Substitutions in a nanobody against a Leptolyngbya DM13 domain

The target is a DM13 domain-containing protein from an unclassified Leptolyngbya.

Target sequence: MSTFSGLEGHTTTGSIGVAVIAGVGGDLAFQNFQTDADTSDLRAYLTIRGDLSKRTVDLGALQQTSGSFNVPFPDDTDISLFNVLIVKSGDRCIGKAHIA

Starting nanobody, numbered sequentially along the chain: QVKLQESGGGLVQPGESLTLSCAVSVRGYDILYMGWYRQAPGKQREMVASITRRGSAEYLDSVKGRFTVSRDNTKNTVKLQMNSLKPEDTAIYYCNADLRRGDDDPDYWGQGTQVTVSS

A model of the two together, with the target as the first chain:
């Protein structure tokens, strides 16, 4: 389980884990997530090294913007390729976490 | 030390084909991810094609069906077959490789090779 760190001057906290159930699919488990950024347009991305110009998986808008919740990723995702989760608020990257 | 060497660029006519090749000089490591990026004058660099160690390929929409990426893991090479070339494909093409030998290991870029499709 890896902790969030803030980006671009924002404070973003909490932790992330990966849960995969064979034959069902996989989720990212957000734990105690909080940010001081604007939460009206939070989106999450699986990335390679935090580089949004490389291959990414757009996880979509976060339906819950604080606390503990799960975010599914597509069944065909090779999760081993992606090592950094990025959360954006609008155009700004506001937090990242390494994925274990 | 890791070095990337691109080859295969050149000047061609519309509808012709080119094969780009990138050799990665590395010992004792698997290459997790390899890709081709291009940058035309006045434009941002964009991913053209990428391929994982498992052989999963992904393409820019405008090149799907015309370009094919492949890799030879025994020789640590990646190739980009570019068919039905168009003037809009004119750009410097860059090879990128990610070895992920550790969390601090950077990805690696080649010097680029020019592809020019005359109009």
């Amino acid at each position: 389980m890896s902790t969030f760190s803030g980006l671009e001057g924002h404070t973003t906290t909490g932790s992330i884990g990966v849960a995969v159930i064979a034959g069902v699919g996989g989720d990212l488990a957000f734990q105690n997530f909080q940010t001081d950024a604007d939460t009206s347009d939070l989106r999450a991305y699986l990335t390679i090294r935090g580089d949004l110009s490389k291959r990414t998986v757009d996880l979509g808008a976060l339906q819950q913007t604080s606390g503990s919740f799960n975010v599914p990723f597509p069944d065909d995702t090779d999760i081993s390729l992606f090592n950094v989760l990025i959360v954006k608020s609008g155009d700004r990257c506001i937090g990242k976490a390494h994925i274990a | 030390q890791v070095k990337l060497q691109e080859s295969g660029g050149g000047l061609v006519q519309p509808g012709e084909s080119l094969t780009l090749s990138c050799a990665v000089s590395v010992r004792g490591y698997d290459i997790l991810y390899m890709g081709w990026y291009r940058q035309a004058p006045g434009k941002q660099r964009e991913m053209v094609a990428s391929i994982t160690r498992r052989g999963s390929a992904e393409y820019l929409d405008s090149v799907k069906g015309r370009f094919t990426v492949s890799r030879d893991n025994t020789k640590n090479t990646v190739k980009l077959q570019m068919n039905s070339l168009k003037p809009e494909d004119t750009a410097i093409y860059y090879c990128n490789a990610d070895l992920r030998r550790g969390d601090d290991d950077p990805d690696y870029w080649g010097q680029g090779t020019q592809v020019t499709v005359s109009s």

All structures and binding outcomes here are predictions from computed models, and none has been measured.

The first step is D107Q in the binder's CDR3, and with it the hold on the target is predicted to loosen. D107 lies against target R49 and forms a salt bridge with target K54. Glutamine cannot supply that negative charge, which may be why the variant has no reliable modelled pose. D107 stays.

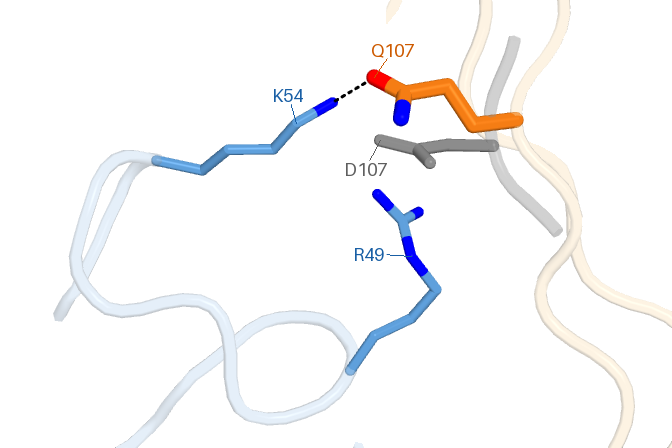
D107Q near target R49 and K54, with the old side chain in gray, the new one in orange and target residues in blue. These views use one predicted model apiece and draw its polar contacts as dashes; a bond that most other predictions lack is treated as absent in the text.

Next is R54K in CDR2, which is predicted to be beneficial for binding. The binder's arginine rests against target D78 and forms a salt bridge with it, while lysine keeps only the bridge. Charge seems to be what counts here, though the contacts don't show why lysine does better. R54K enters the working design.

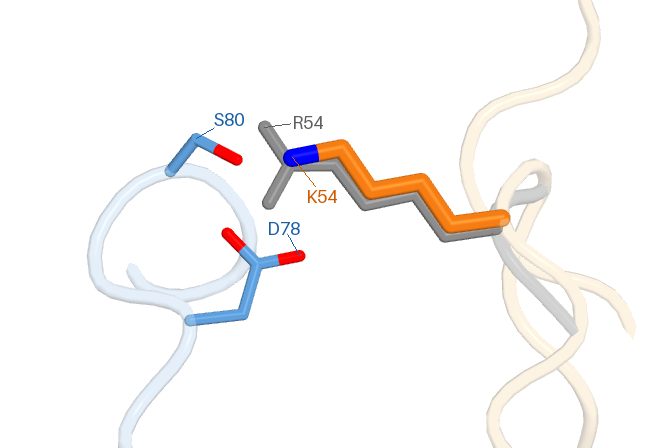
R54K with target D78 and S80.

Following Y33D in CDR1, the modelled complex is more stable. The tyrosine lies against target I48, R55 and L81, whereas aspartate forms a salt bridge with R55. Pairing with that positive charge appears to be worth more than the ring's packing, even though binder S56 loses a hydrogen bond to R55. Y33D is carried forward.

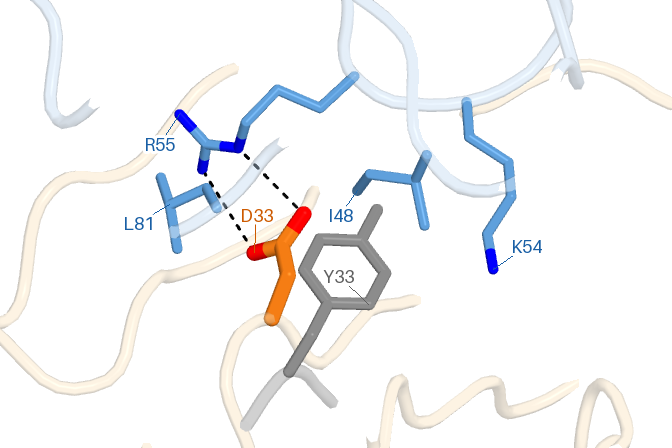
Y33D among target I48, K54, R55 and L81.

T52A in CDR2 and D98V in CDR3 come together, and the pair is predicted to weaken binding greatly. Alanine still touches target L81, as threonine does. Valine, however, trades the salt bridge from D98 to target R49 for packing on target I48 and K54. The lost bridge is a reasonable suspect, but the effects can't be separated, and neither substitution is kept.

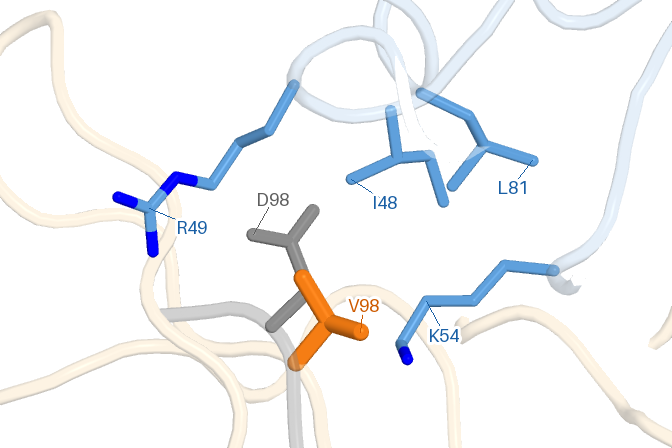
D98V with target I48, R49, K54 and L81.

For the variant combining L32I in CDR1 with D98M, predicted affinity falls far below that of the working design. Binder L32 only grazes target S80 and L81, while methionine at 98 again removes the charge facing target R49. No dependable pose emerges, so there are no new contacts to interpret, and both are dropped.

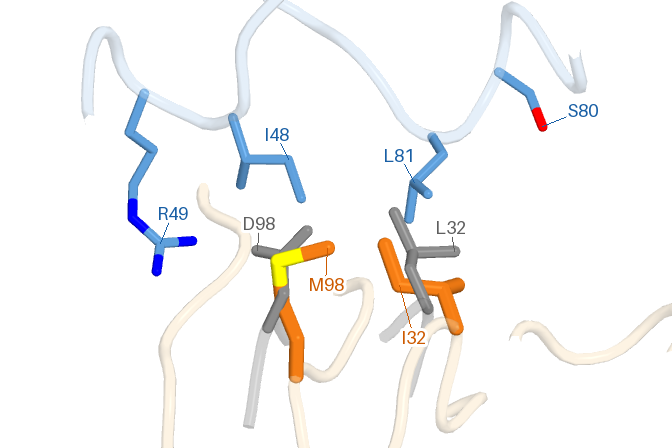
L32I and D98M near target I48, R49, S80 and L81.

With S50Q in CDR2, computed affinity is sharply decreased. The serine hydrogen-bonds to target R55, with backbone bonding involved as well, so the chains sit close here. Glutamine is polar too, but probably too long for the space, and the model can't place the binder with confidence. S50 remains.

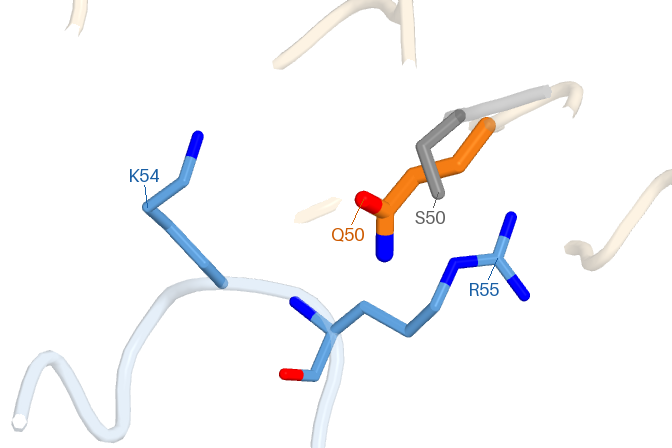
S50Q beside target K54 and R55.

Put D98Y and D105E into CDR3 together, and the binder's hold is expected to loosen considerably. E105 keeps the backbone hydrogen bond that D105 makes with target R49. Y98 packs against target I48 and R49 and bonds to the backbone of L81, but the salt bridge to R49 is gone, as is binder R100's bond to L81. The new packing apparently doesn't compensate, although E105 may share the blame. The pair is set aside.

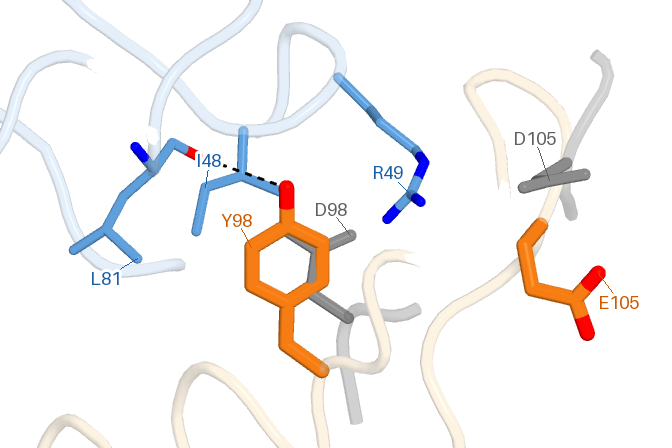
D98Y and D105E with target I48, R49 and L81.

D33E is predicted to be detrimental to binding. Like aspartate, the glutamate rests against target R55 and forms a salt bridge with it, so the contacts don't explain the difference. Its extra methylene may fit less comfortably or cost more flexibility on binding. The working design keeps D33.

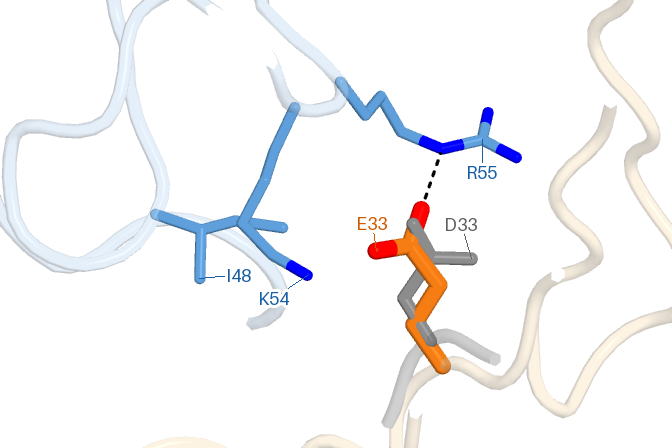
D33E near target I48, K54 and R55.

After D105Y, the complex is predicted to be much less stable. Tyrosine retains the backbone hydrogen bond to target R49, adds one to the backbone of S80 and lies against N83. Meanwhile, binder R100 loses its bonds to the backbone of target S80 and L81, and binder Y37 leaves target K54. The ring seems to intrude where R100 binds, a reminder to check a substitution's neighbours as well as its own contacts. D105 stays.

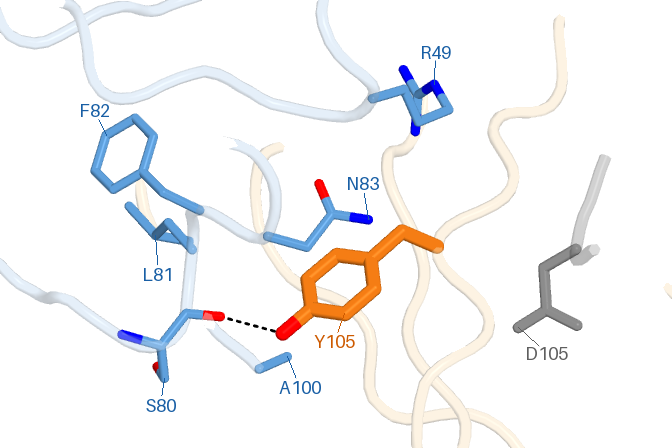
D105Y with target R49, S80, L81, F82, N83 and A100, the old binder laid onto the new pose.

T52Q is predicted to weaken binding by a wide margin. The binder's compact threonine sits against target L81, and the glutamine variant yields no trustworthy pose. A longer polar side chain plausibly fits poorly beside that leucine, so T52 is retained.

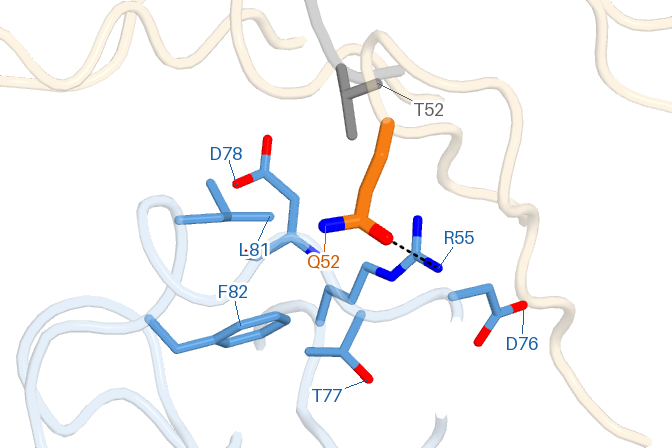
T52Q near target R55, D78, L81 and F82.

For the D98N variant, expected affinity drops steeply. Asparagine is almost the same shape as aspartate but has no charge for the salt bridge to target R49, and no convincing pose is found. Here position 98 changes alone, making this the clearest evidence that its charge matters, in line with the valine, methionine and tyrosine variants. D98 stays.

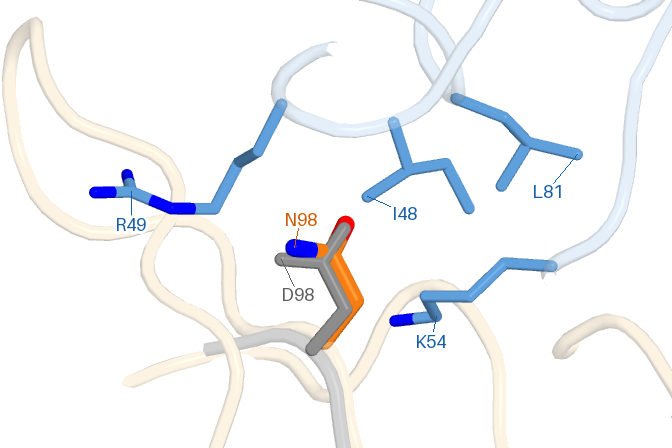
D98N among target I48, R49, K54 and L81.

With L99V in CDR3, computed affinity is increased over the working design. Both residues only brush target R49, and binder R100 actually loses contacts with target S80 and F82, so the contacts don't account for the gain. Perhaps the beta-branched valine steadies the loop. L99V is carried forward.

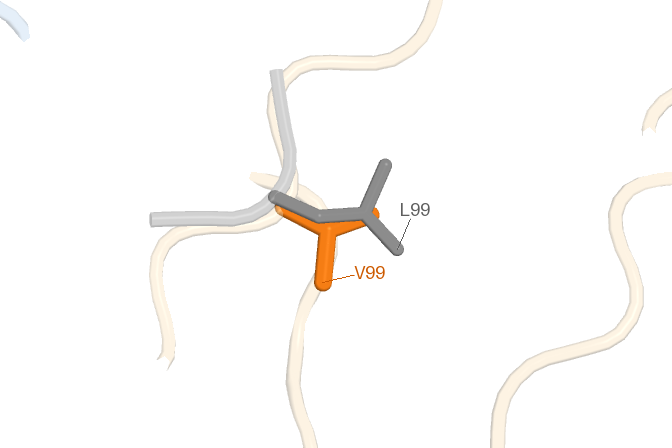
L99V, with no target residue close enough to be drawn.

Provided P106S is present in CDR3, the predicted hold on the target loosens. Proline makes only glancing contact with target R49, whereas serine gains a backbone hydrogen bond to it. However, binder R100 loses its bond to the backbone of target L81 and its packing on N83. Proline's rigidity may help position the loop, and P106 is kept.

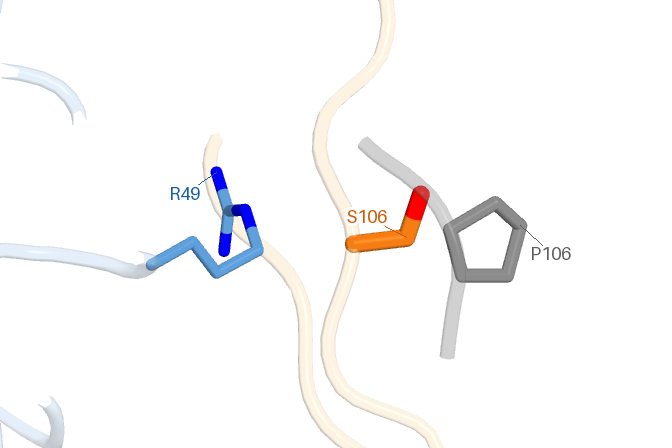
P106S beside target R49.

I51D in CDR2 is predicted to be strongly detrimental. Isoleucine and aspartate alike hardly reach target R55, so the new charge finds no salt bridge. The contacts offer little explanation, but this position usually points into a nanobody's own core, where a charge would be costly. I51 remains.

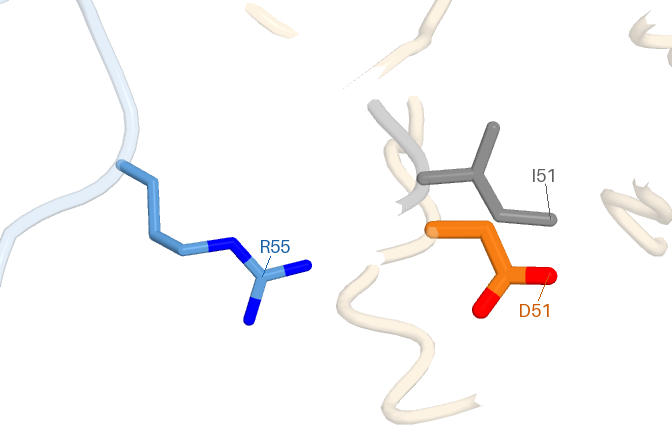
I51D near target R55.

Following L32Y together with S56D in CDR2, the modelled complex is more stable. Leucine packs against target L81, and the larger tyrosine covers S80 as well. D56 keeps serine's backbone hydrogen bond to target R55 and puts a negative charge nearby, though without a salt bridge. Binder D33 also gains packing on target I48, and binder M47 on target K54. Either substitution could be responsible, and both join the working design.

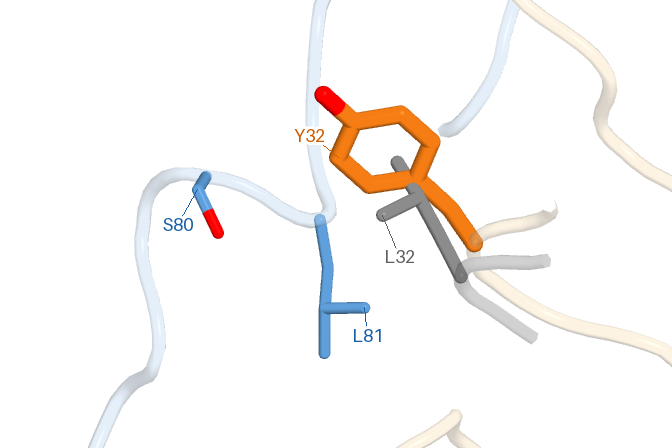
L32Y with target S80 and L81.

D33N is predicted to weaken binding. Asparagine still touches target I48 but loses both the packing and the salt bridge that aspartate makes with target R55. Together with the tyrosine and glutamate results, this suggests that the position needs both a negative charge and a short reach. D33 stays.

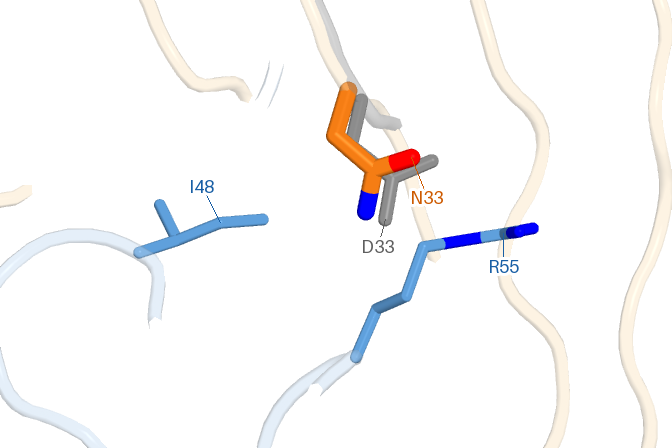
D33N with target I48 and R55.

The best design overall carries L32Y, Y33D, R54K, S56D and L99V. It is predicted to bind far better than the starting nanobody, with a confidently modelled interface.

Final sequence: QVKLQESGGGLVQPGESLTLSCAVSVRGYDIYDMGWYRQAPGKQREMVASITRKGDAEYLDSVKGRFTVSRDNTKNTVKLQMNSLKPEDTAIYYCNADVRRGDDDPDYWGQGTQVTVSS

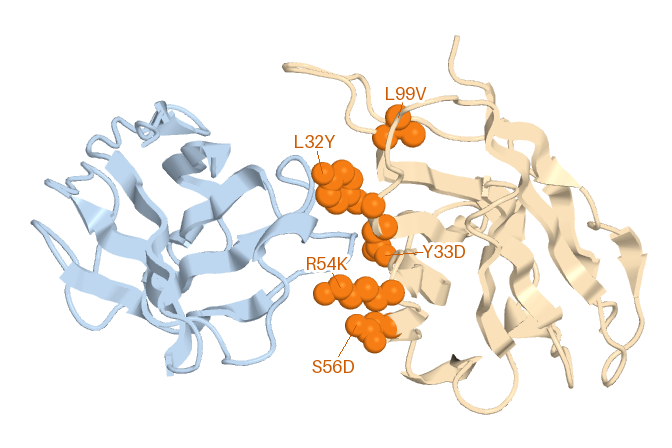
The whole final complex, with the target in pale blue, the binder in pale orange and side chains that differ from the start as orange spheres.

The predictions favor a binder that meets the target's basic loop residues with well-placed aspartates: D98 for target R49, D107 for target R49 and K54, and D33 for target R55. Small residues suit binder positions 50 and 52, with serine bonding to target R55 and threonine against target L81. Lysine is preferred over arginine at binder 54, opposite target D78. In CDR3, the models favor V99, P106 and D105, with R100 free to reach the target backbone at S80 and L81. Y32 over those same target residues and D56 near target R55 are supported only as a pair.

The predictions argue against neutralizing the aspartates at binder 33, 98 or 107, lengthening the side chains at 33, 50 or 52, putting a bulky ring at 105, or replacing I51 with an acid. Negative charge appears most useful where it can reach a basic partner, and extra contacts are no assurance of a better design.